# Reshaping an antibody interface against a DUF2642 protein

The target was a small DUF2642 domain-containing protein from Bacillales. Its binding site spanned several strands, their connecting loops and the end of a helix, and the binder was an antibody Fv.

Target sequence: MISDEQLNEYRISGEKIRVVRDGLESNDIKGIVLAWDETQVMIRRPNRRVVKLDRNYIFQPFTEPRADVLS

Starting Fv: VH: QVQLVQSGAEVKKPGSSVKVSCKASGGNFLASVFSWVRQAPGQGLEYLGYIDPDDGDARYNQKFKGRVTITADKSTSTAYMELSSLRSEDTAVYYCARQLYGYPDGDSFQYWGQGTMVTVSS VL: DVVMTQSPLSLPVTLGQPASISCRSSQSVLYEDIVNFLYWFQQRPGQSPRRLIYKASNRASGVPDRFSGSGSGTDFTLKISRVEAEDVGVYYCMQDFQLPETFGQGTKLEIK

A model of the two together, with the target as the first chain:
Amino acid sequence: MISDEQLNEYRISGEKIRVVRDGLESNDIKGIVLAWDETQVMIRRPNRRVVKLDRNYIFQPFTEPRADVLS
Amino acid sequence: QVQLVQSGAEVKKPGSSVKVSCKASGGNFLASVFSWVRQAPGQGLEYLGYIDPDDGDARYNQKFKGRVTITADKSTSTAYMELSSLRSEDTAVYYCARQLYGYPDGDSFQYWGQGTMVTVSS
Amino acid sequence: DVVMTQSPLSLPVTLGQPASISCRSSQSVLYEDIVNFLYWFQQRPGQSPRRLIYKASNRASGVPDRFSGSGSGTDFTLKISRVEAEDVGVYYCMQDFQLPETFGQGTKLEIK
């Protein structure tokens, strides 16, 4: 699970985040970190919609190679 | 550093189309959102729409309903705005603006192009 | 669409005096008590707009500290603590809470 410290760094930097949900890249969510709690992370997408995502997903900078996940 | 350079001024007849380019330098082109805004002479600012070059997602102000198309070319780091069925009321300066993720103060309309004057007259 | 209403539309100011510009939105631009998606821009005569303030109160890099933004929800204020000659121009508020982004009418700041 991603730490509060890492999430706060993403929120401060305004960095574009890739959220890897499963083995299909087409299922990724991209946007910026707005806020979070113990179980969910709020990501704001370019279309202005905010999605609440399971905090156990992989959250990584958009510029880094996509993490491998077991589907 | 980060710079947006737009194409030159255009004079168009009613009923025609115009396509304005916005060449970006600096930062990751795919880590951006490009927006277009216009300003009629002596008037305020009006939003046209945006594109996310990463996935090609573009959304438009419904006021322009089908007359605006916004695109991006990754290979040239250039965003485009095309306005069709031009009317005299479309006479304005057209601006591109960029949100560049991960750069200081990264947020909407962080960087602006110099503007492109489009004059529509018969 | 969210309607942004600025007041005043014309603001003559004596050099060195403070200035204050109001912006009201037709609906709240505060996301879940966390973030105000409210922005301020300056457009000097003959120039492109320049972002001054993002998310209601954050001053952009390179913007003098005499500029400040405040407010929340539907009511926002841009303040200039001491107006300088270079501050002449038109000031716009904008909401980025929902599409389409919308701007206020603009406030023309002039030195009297």

Antibody residues carry the prefix H: or L: for the heavy or light chain and are numbered sequentially along each; unprefixed residues belong to the target. All structures and changes in binding were computed, and none was measured experimentally.

In the starting model, the heavy chain met Lys16, Lys30, Ile32 and Phe62, along with the loops around Gly14 and Pro46. The light chain covered the hydrophobic strand residues Leu34, Ala35, Met42 and Val50, and set acidic side chains against Arg44, Arg48 and Lys52.

## Phe62 and the surroundings of Arg48

H:Ala31→Trp, in CDR-H1, made the modelled interaction much weaker than that of the starting design. The alanine had only grazed Phe62, and with tryptophan the antibody could not be placed reliably on the target. There may have been too little room for an indole ring. The starting design remained the running best.

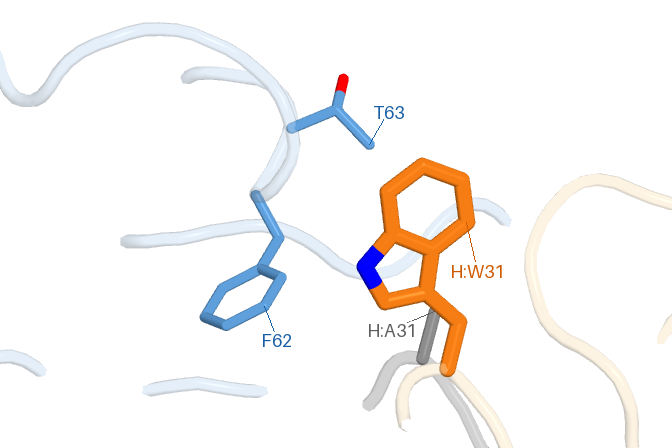
H:Ala31→Trp beside Phe62 and Thr63, with the old side chain gray, the new one orange and target residues blue, as in all close-ups. In every panel, a dashed line is a polar contact in that particular model; a bond that most other predictions lack is treated as absent in the text.

L:Leu99→Tyr, in CDR-L3, brought a predicted gain and became the running best. The leucine had rested against Arg48, whereas the tyrosine kept no consistent contact with the target. Elsewhere, L:Phe37 picked up Val50. The benefit may have been indirect, since the contacts at the substituted position did not explain it.

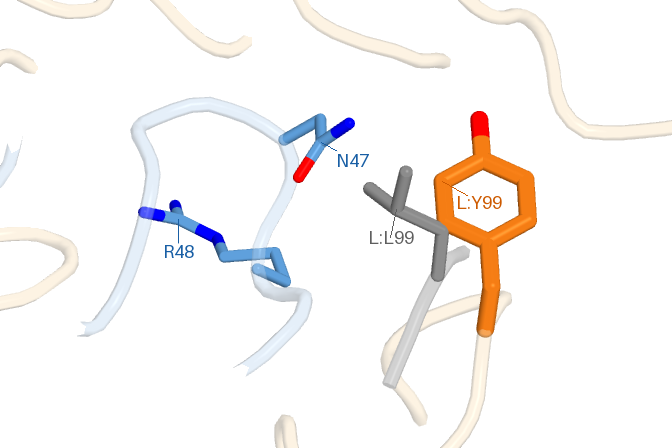
L:Leu99→Tyr, shown with Asn47 and Arg48.

With H:Ser108→Pro added in CDR-H3, the modelled interface improved, and this substitution was also kept. The serine had made no lasting contact, but the proline ring lay against Arg48. Meanwhile, H:Ala31 replaced H:Asp54 in packing against Phe62. Proline probably offered a nonpolar surface to the long arginine side chain, and may also have stiffened the loop.

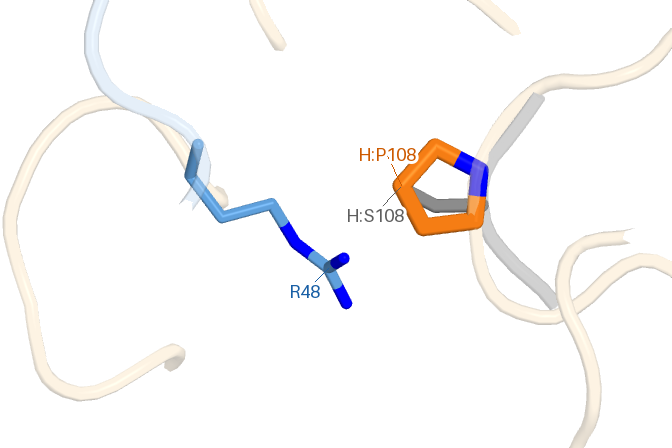
H:Ser108→Pro next to Arg48.

## CDR-H3 near the helix end, and CDR-L3

H:Gly102→Glu caused a large predicted loss against the running best. The glycine had formed a main-chain hydrogen bond with the backbone of Gly14, and the mutant had no dependable binding geometry. Such a close approach between two backbones probably left little space for a side chain.

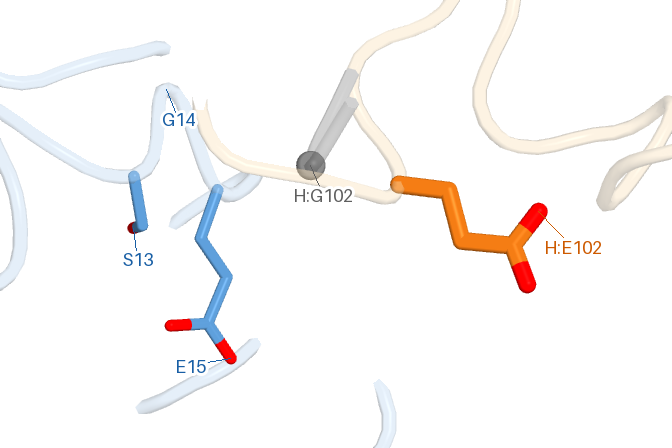
H:Gly102→Glu laid onto the earlier design's pose, with Ser13, Gly14 and Glu15.

Next door, H:Tyr101→Glu was predicted to diminish binding sharply. The tyrosine had packed against Lys16 and Ile32, and without it the model settled on no convincing complex. Although glutamate could in principle pair with the lysine, this spot appeared to need the broad packing surface of the ring.

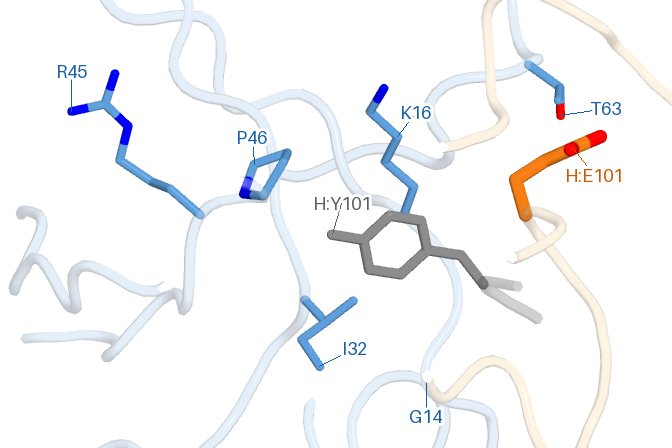
H:Tyr101→Glu among Gly14, Lys16, Ile32, Arg45, Pro46 and Thr63.

H:Tyr103→Thr + L:Asp96→Ile made the modelled interaction stronger, and the double mutant became the running best. In CDR-H3, the tyrosine had only brushed Ser13, while the threonine formed a backbone-to-backbone hydrogen bond with it, beside the bond from H:Gly102. In CDR-L3, the isoleucine gave up the aspartate's salt bridges to Arg44 and Arg48 but retained the backbone hydrogen bond to Arg44 and the packing against Arg48.

Arg48 also exchanged a hydrogen bond from H:Gln99 for one from framework residue H:Tyr47, H:Asp54 regained Phe62, and L:Tyr31 reached Met42. The two salt bridges were evidently dispensable in this combination, but neither substitution could be credited alone.

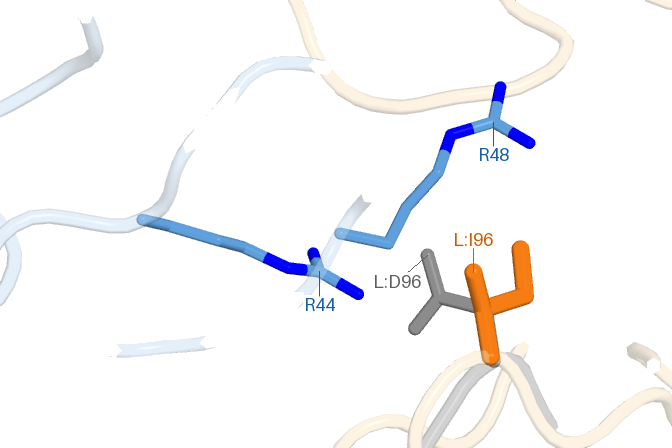
L:Asp96→Ile with Arg44 and Arg48.

The modelled interface deteriorated with H:Pro104→Asp, so the proline stayed. Both residues made only glancing contact with Ile12 and Ser13, and the differences lay further away. H:Asp52 lost its salt bridge to Lys16, and H:Leu30 and H:Asp54 came off Phe62. New packing of H:Tyr101 on Glu15 and L:Ile96 on Arg44 did not compensate. The proline may have held CDR-H3 in a shape that seated the neighbouring loops.

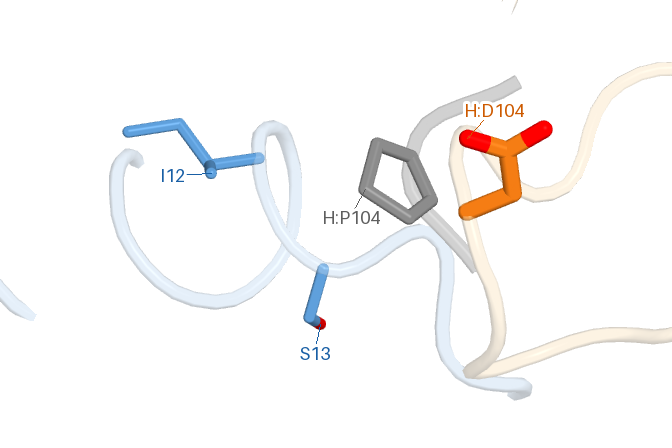
H:Pro104→Asp near Ile12 and Ser13.

## CDR-H1 and the two CDR3 loops

H:Leu30→Ile left predicted binding essentially unchanged, and the running best kept its leucine. Either isomer lay against Phe62, suggesting that this CDR-H1 contact was indifferent to where the aliphatic side chain branched.

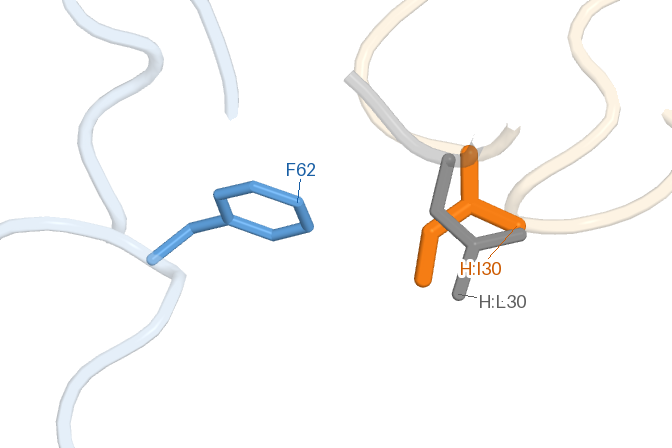
H:Leu30→Ile beside Phe62.

H:Val33→Ile + L:Ile96→Asp gave a predicted loss and was not carried forward. In CDR-H1, isoleucine touched Pro46 as valine had. The restored aspartate kept the backbone hydrogen bond and recovered the salt bridge to Arg44, but lacked the isoleucine's packing against Arg48. That arginine regained H:Gln99 while losing hydrogen bonds from H:Ser35 and H:Tyr47, and H:Leu30 left Phe62. This fitted a preference for L:Ile96, although the extra bulk of H:Ile33 could also have been responsible.

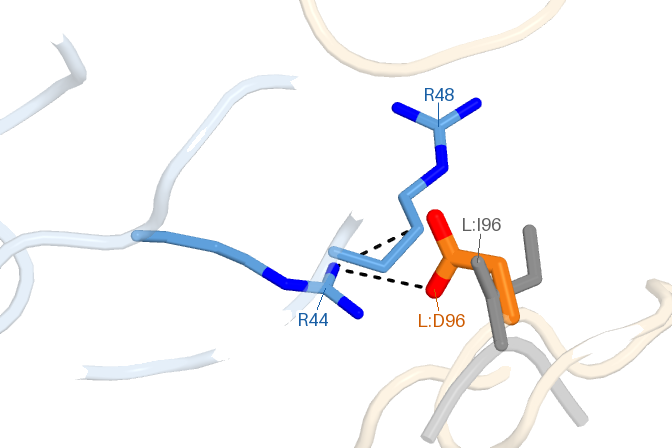
L:Ile96→Asp with Arg44 and Arg48.

With H:Asp107→Arg + L:Tyr99→Val, the modelled interaction became far weaker. The CDR-H3 aspartate had sat at the fringe of Ile32 and Arg44, and the arginine packed against Ile32. In CDR-L3, neither tyrosine nor valine held a target contact. The H:Thr103 bond to Ser13, the H:Tyr47 bond to Arg48 and the H:Leu30 contact with Phe62 all disappeared. A positive charge near Arg44 was a plausible cause, but its effect could not be separated from removal of the tyrosine.

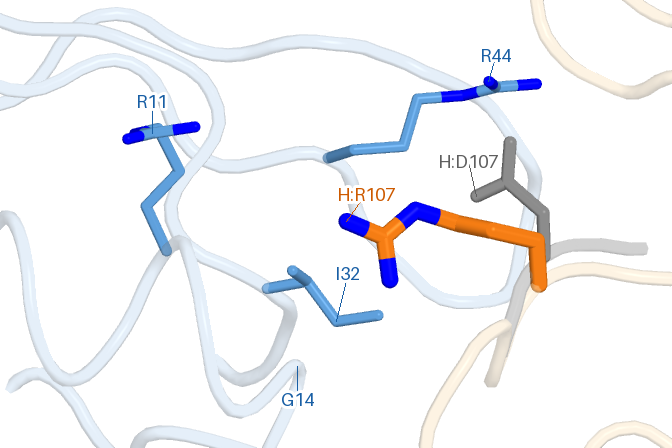
H:Asp107→Arg with Arg11, Gly14, Ile32 and Arg44.

## The Leu34 patch and the Gly14 loop

L:Phe37→Met, in CDR-L1, produced a large predicted loss. The phenyl ring had spanned Leu34, Arg44 and Val50, whereas methionine scarcely reached the latter two. Arg44 lost its hydrogen bonds from L:Tyr39 and the L:Ile96 backbone and ended up near the similarly charged L:Lys55. L:Tyr31 traded its packing on Met42 for a hydrogen bond to the Val50 backbone. The flat, rigid ring probably both covered the hydrophobic patch and held Arg44 in position.

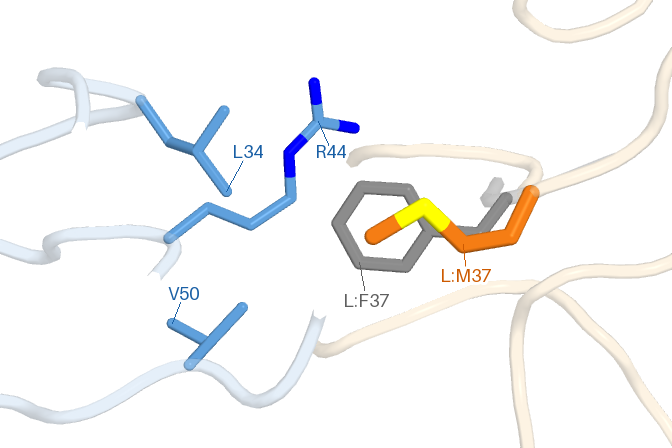
L:Phe37→Met with Leu34, Arg44 and Val50.

Back in CDR-H3, H:Gly102→Thr was predicted to diminish binding greatly. Where glycine had bonded to the Gly14 backbone, threonine gave no trustworthy placement of the antibody. A smaller, neutral residue had now fared like glutamate, which pointed to crowding or a glycine-specific backbone conformation more than to charge.

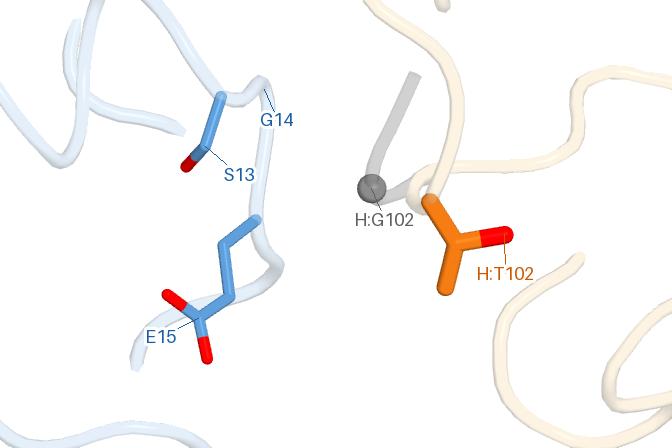
H:Gly102→Thr superimposed on the earlier design's pose, with Ser13, Gly14 and Glu15.

L:Val35→Glu, in CDR-L1, made the modelled interface deteriorate severely. Valine had packed against Leu34, which glutamate hardly touched, and L:Ile34 slipped off Ala35. As in the L:Phe37 mutant, Arg44 lost its bonds to L:Tyr39 and L:Ile96 and lay close to L:Lys55. A carboxylate is costly to bury against leucine, and the shared pattern suggested that the hold on Arg44 depended on CDR-L1 sitting snugly on this patch.

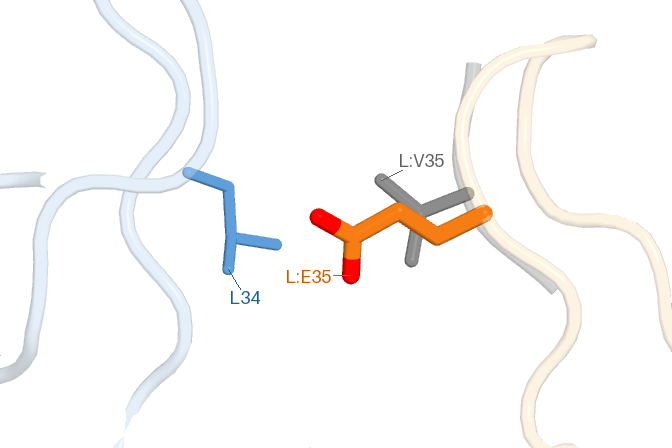
L:Val35→Glu beside Leu34.

## The salt bridges to Arg48 and Lys16

H:Pro108→Ser + L:Glu101→Asp weakened the modelled interaction. Serine retained only a trace of the proline's contact with Arg48, while the shorter CDR-L3 acid still formed its salt bridge there. H:Tyr50 gained contact with Pro46, but Arg48 lost its hydrogen bonds from H:Ser35 and H:Tyr47, and Arg44 lost that from L:Tyr39. The result agreed with the earlier benefit of proline, leaving the effect of shortening the acid unresolved.

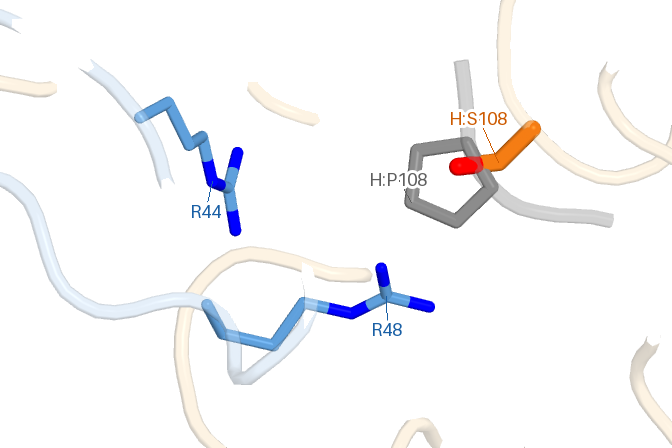
H:Pro108→Ser with Arg44 and Arg48.

For H:Asp52→Met, in CDR-H2, the predicted loss was large. The aspartate had paired with Lys16 and rested on Pro46. Methionine packed against Lys16, Lys30 and Pro46 but could offer no countercharge. New contacts formed from the H:Leu30 backbone to Lys16, H:Tyr47 to Asn47 and H:Tyr50 to Pro46, while H:Ser35 and H:Tyr47 released Arg48 and H:Asp54 left Phe62. Extra packing apparently could not replace the salt bridge.

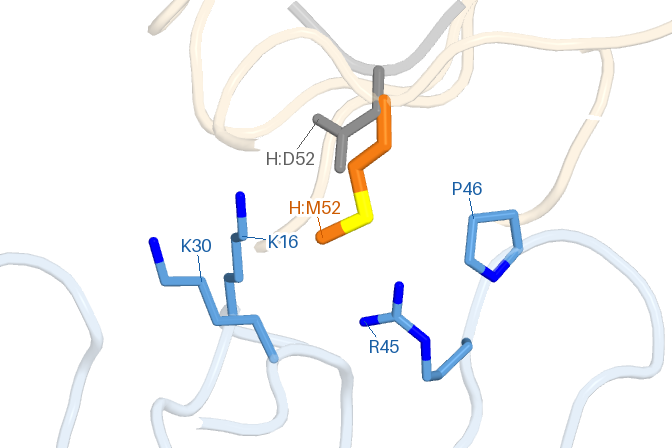
H:Asp52→Met with Lys16, Lys30, Arg45 and Pro46.

H:Asp52→Ile also made the modelled interaction much weaker than that of the running best. It removed the same partner for Lys16, and the complex was too uncertain for new contacts to be read. Both a flexible and a branched hydrophobic residue had fared poorly, so the carboxylate was probably what mattered.

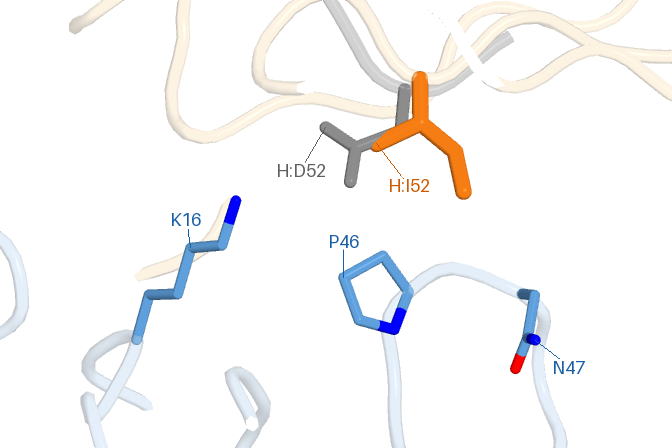
H:Asp52→Ile with Lys16, Pro46 and Asn47.

## The interface as a whole

The best design overall carried H:Tyr103→Thr + H:Ser108→Pro + L:Asp96→Ile + L:Leu99→Tyr. Its interface was modelled with confidence, and its predicted binding was far stronger than that of the starting Fv.

Final Fv: VH: QVQLVQSGAEVKKPGSSVKVSCKASGGNFLASVFSWVRQAPGQGLEYLGYIDPDDGDARYNQKFKGRVTITADKSTSTAYMELSSLRSEDTAVYYCARQLYGTPDGDPFQYWGQGTMVTVSS VL: DVVMTQSPLSLPVTLGQPASISCRSSQSVLYEDIVNFLYWFQQRPGQSPRRLIYKASNRASGVPDRFSGSGSGTDFTLKISRVEAEDVGVYYCMQIFQYPETFGQGTKLEIK

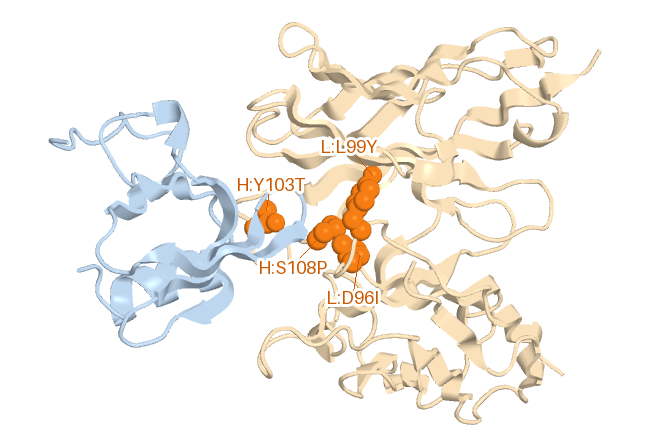
The whole final complex, with the target pale blue, the antibody pale orange and side chains that differ from the start as orange spheres.

The predictions favored acids at particular places on this basic surface. H:Asp52 opposite Lys16 had the clearest support, and the final model also paired H:Asp54 with Lys16 and Lys30, L:Glu32 with Lys52 and L:Glu101 with Arg48. Arg48 seemed best served by a mixed environment, with that glutamate, hydrogen bonds from H:Ser35 and H:Tyr47, and nonpolar packing from H:Pro108 and L:Ile96.

On the strands, the models favored aromatic rings at H:Tyr101 and L:Phe37 and a compact hydrophobic residue at L:Val35. At Ser13 and Gly14 they favored backbone pairing, through H:Gly102 and H:Thr103, although the threonine was never tested alone. H:Pro104 and L:Tyr99 were preferred despite little direct contact, and H:Leu30 could equally be isoleucine.

The changes to avoid, by these predictions, were a side chain at H:Gly102, great bulk at H:Ala31, a hydrophobic replacement for H:Asp52, loss of the L:Phe37 ring, and a carboxylate in place of the packing against Ile32 or Leu34.